# Fitting a minibinder to a phosphopantetheinyl transferase

A lone tryptophan sits among the greasy and charged side chains of this binding site on a Cyclobacteriaceae phosphopantetheinyl transferase. All structures and binding effects here are model predictions, so experiments might show something different.

Target sequence: MKVDLWIAKLDDCLIEDEEILSEEERTRANRFLYPHLKEHYTKRRSILRKMLSRYLEIDPKEIVIKERKLGKPYVSNNGEGIFFNTSHSKEFVLYGFSRESELGVDLEFLNSEIEADLISTHFFSVEEINLIRNSQGREKTEAFFRLWCIKEAYIKLVGKGLTFPLDQVLVKDSMTVPKLEIPLKSSAEKVKEHTCIYSNWIPGFGLGVVVEGKELEIEYRVYS

Starting binder: MLKKILEKQLKKVEGAAALLAVKITLAMLFGDDPDIDSLTEEDKKAYEKLYKKVEKEIEKEKK

This is the structural model for those sequences.
Amino acid sequence: MKVDLWIAKLDDCLIEDEEILSEEERTRANRFLYPHLKEHYTKRRSILRKMLSRYLEIDPKEIVIKERKLGKPYVSNNGEGIFFNTSHSKEFVLYGFSRESELGVDLEFLNSEIEADLISTHFFSVEEINLIRNSQGREKTEAFFRLWCIKEAYIKLVGKGLTFPLDQVLVKDSMTVPKLEIPLKSSAEKVKEHTCIYSNWIPGFGLGVVVEGKELEIEYRVYS
Amino acid sequence: MLKKILEKQLKKVEGAAALLAVKITLAMLFGDDPDIDSLTEEDKKAYEKLYKKVEKEIEKEKK
Repeated sequence: MKVDLWIAKLDDCLIEDEEILSEEERTRANRFLYPHLKEHYTKRRSILRKMLSRYLEIDPKEIVIKERKLGKPYVSNNGEGIFFNTSHSKEFVLYGFSRESELGVDLEFLNSEIEADLISTHFFSVEEINLIRNSQGREKTEAFFRLWCIKEAYIKLVGKGLTFPLDQVLVKDSMTVPKLEIPLKSSAEKVKEHTCIYSNWIPGFGLGVVVEGKELEIEYRVYS
Repeated sequence: MLKKILEKQLKKVEGAAALLAVKITLAMLFGDDPDIDSLTEEDKKAYEKLYKKVEKEIEKEKK
């Protein structure tokens, strides 16, 4: 599967263009508690519409973005040509696009003060918890975020929101070439293969990409 | 401060609510925007309510 992965830096983007947002997006922007959150949302959504416009050759204002039952956004009009997913952390927004199938992406600032042991105890599998507990310093931070980014990217791929238990998204060989194992709920379920990548493409950040299938090819791009 | 707030949230709530409380706490204390754009309308309402509670907890701990 081919994925275009774009990084945008919000502070370098001078686009506060409510004109290309839908009425629903403008209403949502106005619901944010703080002006900077509204500004960031407006920028993220404006850039998204401009990028989708390039892929779909549709006027940005005419693109219809809806949400799946559990909240995952998608293009609902003439959109059979593109899948997308987004994530943001600090000054950066990550956009993933594919013409082939759904994807999930996650971007995380690598905060050494994350309380990795406490958080992982509540949300990770026993093997993953032990990996983190047996690590120290920078290695512990890296171990936590490699697991976290891949798990979050998987949840975003499947579009099940916060209801999917993270400890059932098993990440094997996480410190080398990570591989996903998703337990089957019954013998009647088909085996689905997933491919994941963890990267430090952006200094100080971890990012995860998850797709269905056996292969993943990423083209890295900077939005300016 | 982060550990105390997280321990309190993880005692009070379970499942999806616990994860959301953790994400809110991290965003507030580390000066970040929470990544909530993919939440249901129900979860967004829960987010707004929980955001105010976490904000109060953080203000208490600063004293």

The 63-residue binder has three helices. Helices 1 and 2 cover target L118, I119, F123 and W148, the loop after helix 2 runs past target H88, and helix 3 reaches target E67 and Y34. Each variant applies swaps to the incumbent, the best binder so far.

## 1. E7D+A16F+D37A+Y51H

Problem: Is predicted binding diminished in the E7D+A16F+D37A+Y51H variant?

Solution: Yes, greatly, and the starting design stays. In the incumbent, loop residue D37 forms a salt bridge with target R44, which alanine cannot do. Binder E7, A16 and Y51, one on each helix, touch target L118, L162 and L33/Y34, respectively. The variant has no reliable pose, and no single swap can be blamed.

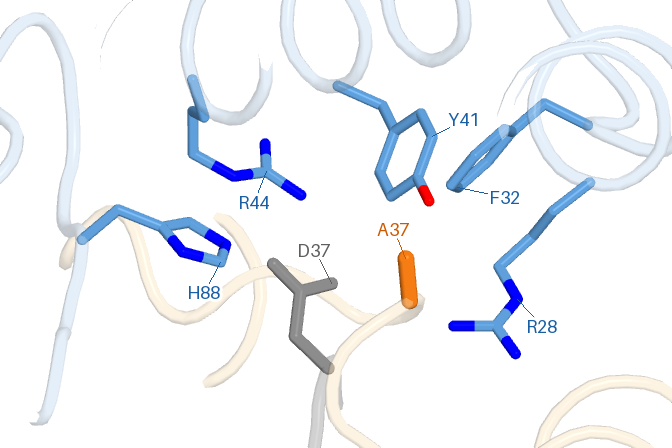
D37A, overlaid on the incumbent's pose, with the old side chain gray, the new one orange and target residues, including R28 and R44, blue. Only one of the repeated predictions is pictured each time, with dashes for its possible hydrogen bonds; only those that persist from model to model count as bonds in the text.

## 2. L2R+D32K

Problem: Tighter or looser predicted binding after L2R+D32K?

Solution: Far looser, so both swaps are dropped. L2 in helix 1 rests against target E115, while loop residue D32 hydrogen-bonds to target S89 and the K90 backbone. A long, positive lysine may suit that spot poorly, though the variant cannot be placed with confidence.

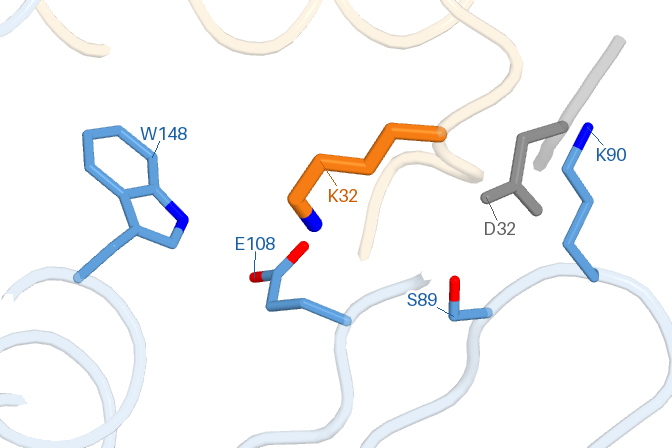
D32K, overlaid on the incumbent's pose, near target S89, K90, E108 and W148.

## 3. L10S+V22Q

Problem: Assess whether the L10S+V22Q variant is likely to gain or lose affinity.

Solution: It is predicted to lose a great deal, and the incumbent stays. L10 in helix 1 covers target L118, H122 and F123, and V22 in helix 2 meets target I119 and F123. No dependable pose emerges, but polar side chains plausibly make poor partners for this greasy patch.

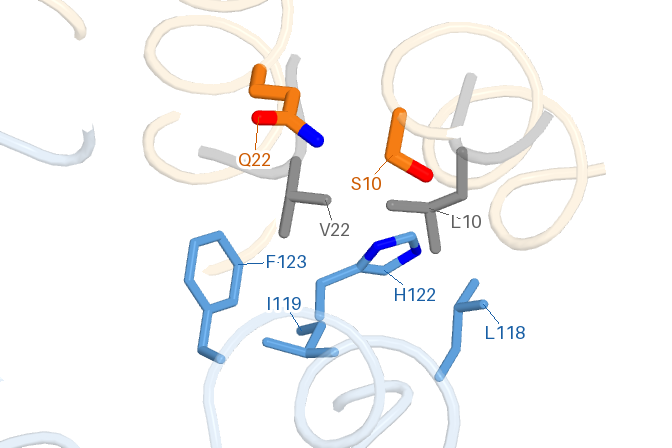
L10S+V22Q beside target L118, I119, H122 and F123.

## 4. L10Q+K23R+D35I+E55R

Problem: Does L10Q+K23R+D35I+E55R diminish modelled binding?

Solution: Yes, severely, and nothing is kept. Besides making binder L10 polar, the swaps alter two salt bridges, from binder K23 to target E152 and from binder D35 to target K156. They also replace E55, which hydrogen-bonds to target Y34. Without a trustworthy pose, the cause stays open.

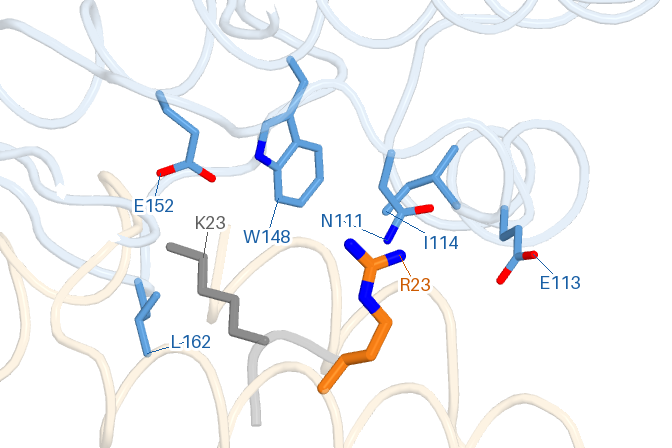
K23R, overlaid on the incumbent's pose, near target W148, E152 and L162.

## 5. L10F+D33E

Problem: Is binding expected to be tighter or looser after L10F+D33E?

Solution: Tighter, by prediction, and this becomes the incumbent. F10 meets the same target L118, H122 and F123, now with a broad aromatic ring. In the loop, E33 trades a hydrogen bond to target H40 for a salt bridge with target R44, perhaps through its longer reach. Either swap could supply the gain.

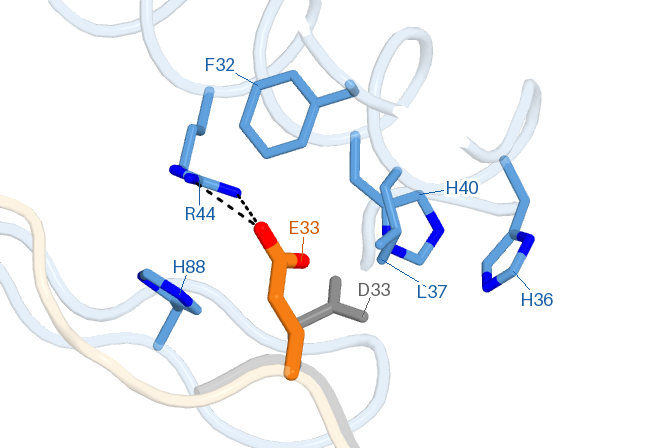
D33E among target L37, H40, R44 and H88.

## 6. K23Y

Problem: Assess whether K23Y is likely to gain or lose affinity.

Solution: A loss is expected, so lysine stays. From helix 2, K23 forms a salt bridge with target E152, whereas tyrosine offers only a hydrogen bond. Binder L6 also loses touch with target L118 and I119. The positive charge probably matters, and the ring may shift the neighbouring helix.

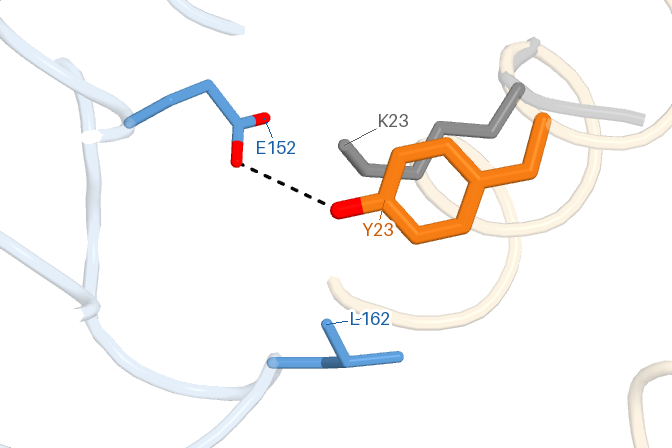
K23Y beside target E152 and L162.

## 7. F30L+D43E

Problem: Is computed binding diminished in the F30L+D43E variant?

Solution: No, it is enhanced, and both swaps carry forward. At the end of helix 2, L30 lies against target F109, whereas phenylalanine touches target N111 and E113. In helix 3, D43 has no lasting partner, but E43 hydrogen-bonds to the backbone of target L162 and T163. The extra carbon may bring the carboxylate within reach, although its contribution is not isolated.

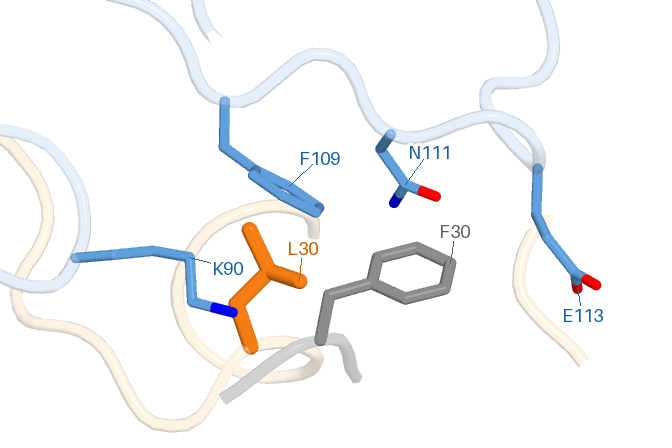
F30L near target K90, F109, N111 and E113.

## 8. L39A

Problem: Tighter or looser modelled binding after L39A?

Solution: Tighter, and A39 joins the incumbent. This loop position touches target L162 with either side chain. Binder A16, L19 and L20 lose contact with that leucine, while binder K23 gains a hydrogen bond to its backbone and settles against target W148. The smaller side chain may let the target's loop sit more comfortably.

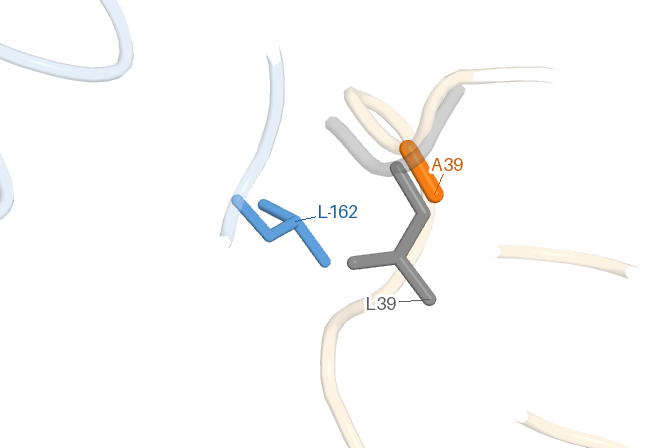
L39A next to target L162.

## 9. D32Q+E43Q

Problem: Is the D32Q+E43Q variant likely to gain or lose affinity?

Solution: It is predicted to lose affinity and is set aside. Q32 leaves the backbone of target K90 for hydrogen bonds with target E108 and F109. Q43 only grazes target L162 and T163, losing glutamate's hydrogen bonds. These two side chains are similar in length, so charge may matter at position 43, though the other swap could share the blame.

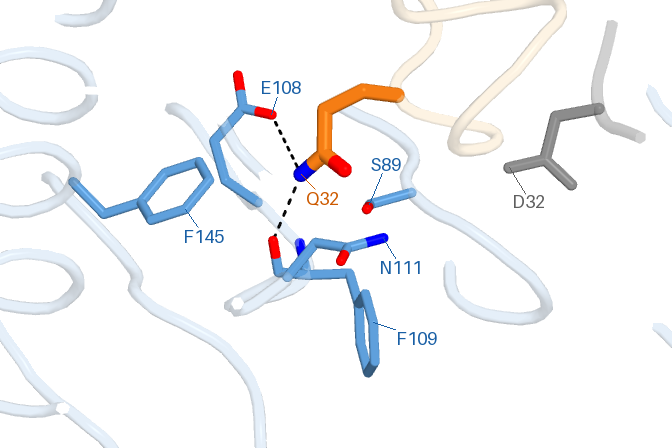
D32Q, with the old binder overlaid on the new pose, near target E108, F109 and F145.

## 10. E55I

Problem: Is predicted binding diminished in the E55I variant?

Solution: No, it is about the same, and the incumbent keeps E55. Either side chain at this helix 3 position merely brushes target Y34, with isoleucine also skimming target L33. Such a peripheral position apparently contributes little.

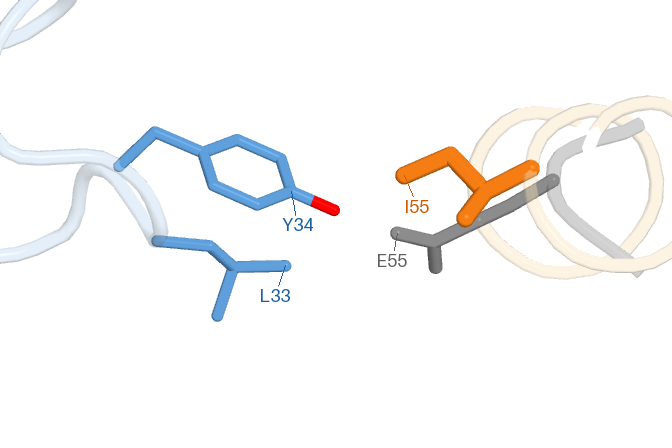
E55I beside target L33 and Y34.

## 11. L6M

Problem: Tighter or looser computed binding after L6M?

Solution: Looser, so L6 stays in helix 1. Both side chains lie against target E115, L118 and I119, so the contacts do not explain the result. Flexible methionine may simply cost more to hold still than branched leucine.

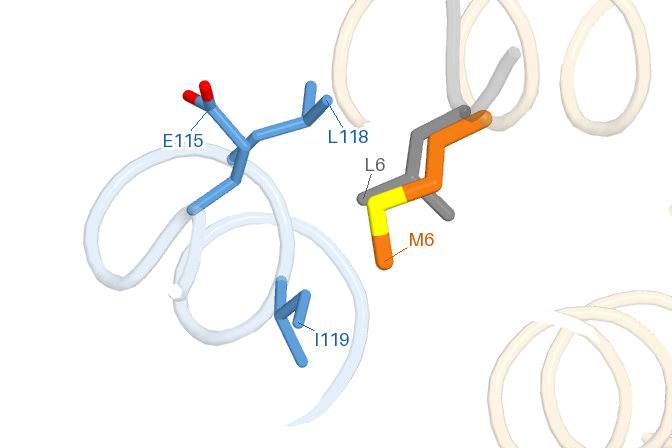
L6M against target E115, L118 and I119.

## 12. Q9M+A16K+D35N+E41K

Problem: Assess whether Q9M+A16K+D35N+E41K is likely to gain or lose affinity.

Solution: A gain is predicted, and all four swaps enter the incumbent. Loop residue N35 gives up a salt bridge with target K156 but hydrogen-bonds to the side chain and backbone of target H88. E41K removes a negative charge near target E67, plausibly easing repulsion. Binder M9 has no steady partner, and K16 touches target T163 as alanine does. The credit cannot be divided.

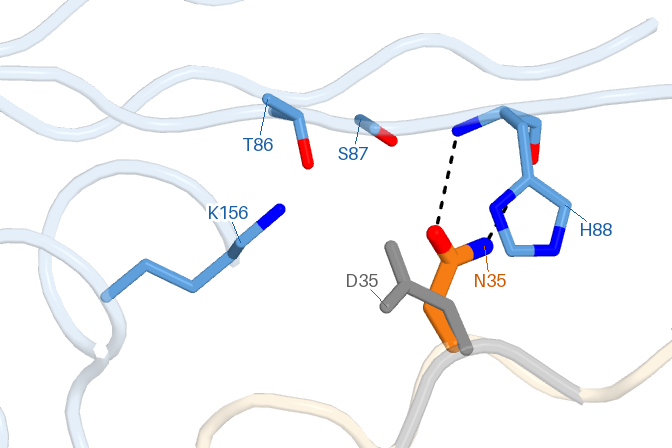
D35N near target T86, S87, H88 and K156.

## 13. S38N+E43Y

Problem: Does S38N+E43Y diminish predicted binding?

Solution: Yes, sharply, and the incumbent stands. Loop residue S38 lightly touches a recess including target G71, P73 and K156, and the larger asparagine presses on that lysine. Y43 hardly reaches target T163 and loses glutamate's hydrogen bonds. Binder K23 also lets go of target W148 and L162. Crowding, lost anchoring or both may be responsible.

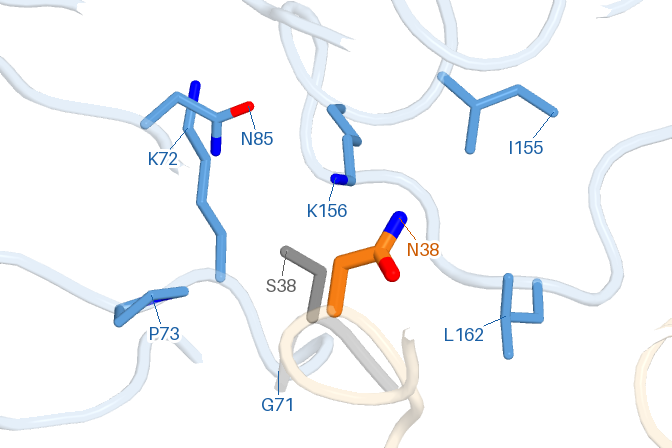
S38N among target G71, P73, N85, K156 and L162.

## 14. N35T+D37Y

Problem: Tighter or looser modelled binding after N35T+D37Y?

Solution: Much looser, so neither swap survives. T35 loses asparagine's hydrogen bonds to target H88. Binder D37, which now pairs with target R45, becomes a neutral ring making only glancing contacts. The salt bridge from binder E33 to target R28 also disappears, suggesting a wider disturbance of the loop.

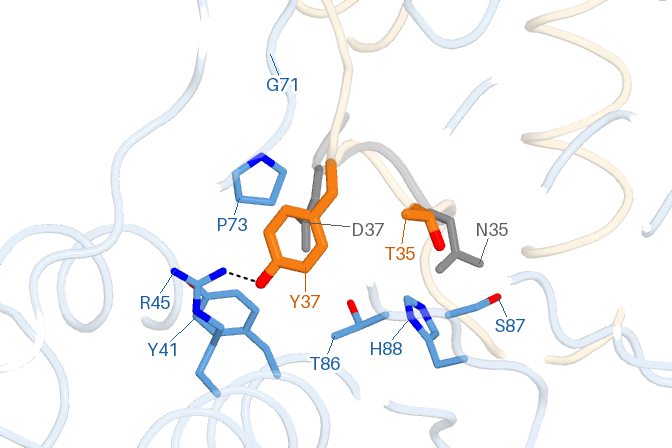
N35T+D37Y near target Y41, R45, P73 and H88.

## 15. F10Y+L19M+D32K+S38M

Problem: Assess whether F10Y+L19M+D32K+S38M is likely to gain or lose affinity.

Solution: A large loss is expected, and the variant is discarded. Y10 keeps phenylalanine's partners, but M19 in helix 2 loses target W148. K32 exchanges its hydrogen bond to target K90 for a salt bridge with target E108, and M38 leans on target K72 and K156. These new contacts apparently cannot offset the costs, which may include crowding at position 38.

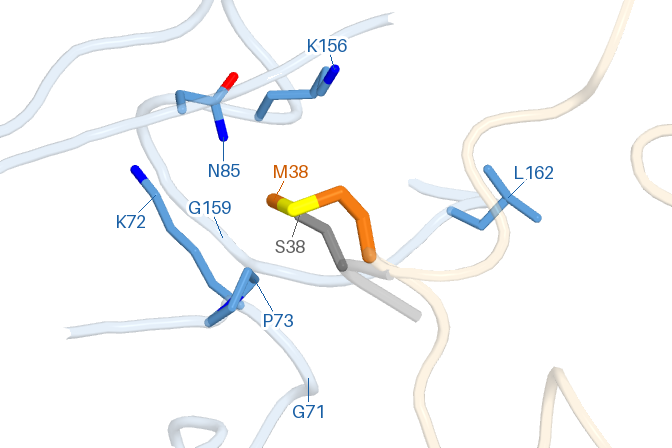
S38M among target K72, P73, N85 and K156.

## 16. K23I

Problem: Is computed binding diminished in the K23I variant?

Solution: Yes, diminished, and K23 is retained. Lysine lays its carbon chain against target W148 while bonding to target E152 and the L162 backbone. Short, uncharged isoleucine makes no stable contact. Together with K23Y, this points to a need for reach and positive charge.

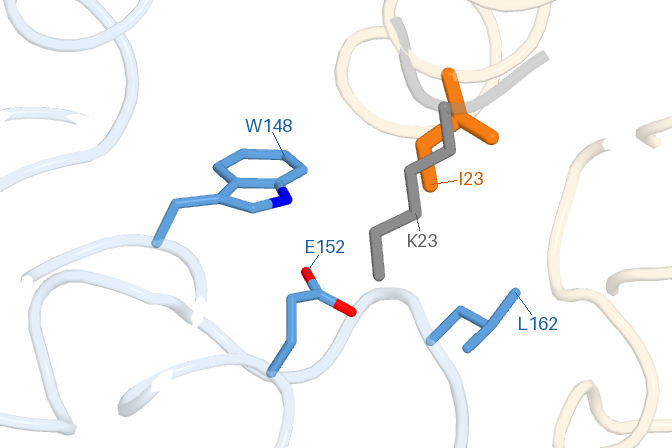
K23I near target W148, E152 and L162.

## The resulting design

The best design overall is variant 12, which carries Q9M+L10F+A16K+F30L+D33E+D35N+L39A+E41K+D43E. It is predicted to bind far better than the starting design, with a confidently modelled interface.

Final binder: MLKKILEKMFKKVEGKAALLAVKITLAMLLGDEPNIDSATKEEKKAYEKLYKKVEKEIEKEKK

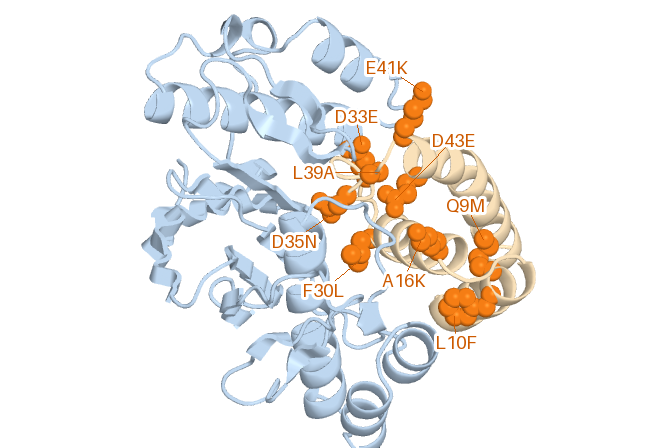
The whole final complex, with the target pale blue, the binder pale orange and side chains that differ from the start as orange spheres.

## What this target wants

The predictions favor hydrophobic side chains over target L118, I119, F123 and W148, supplied by binder L6, F10, L19 and V22. Single swaps give the firmest preferences: leucine over methionine at binder position 6, lysine at 23 facing target E152, and alanine over leucine at 39.

Elsewhere, the models favor well-placed polar groups. Binder E33 and D37 pair with the target's R28, R44 and R45 cluster, binder N35 bonds to target H88, and binder E43 holds the backbone of target L162 and T163. Keeping an acid out of binder position 41, near target E67, may also help.

The predictions argue against removing the charge at binder position 23. Less certainly, because these swaps come in combination, they discourage polar replacements at 10 and 22, replacing the acids at 32, 37 and 43, and enlarging S38.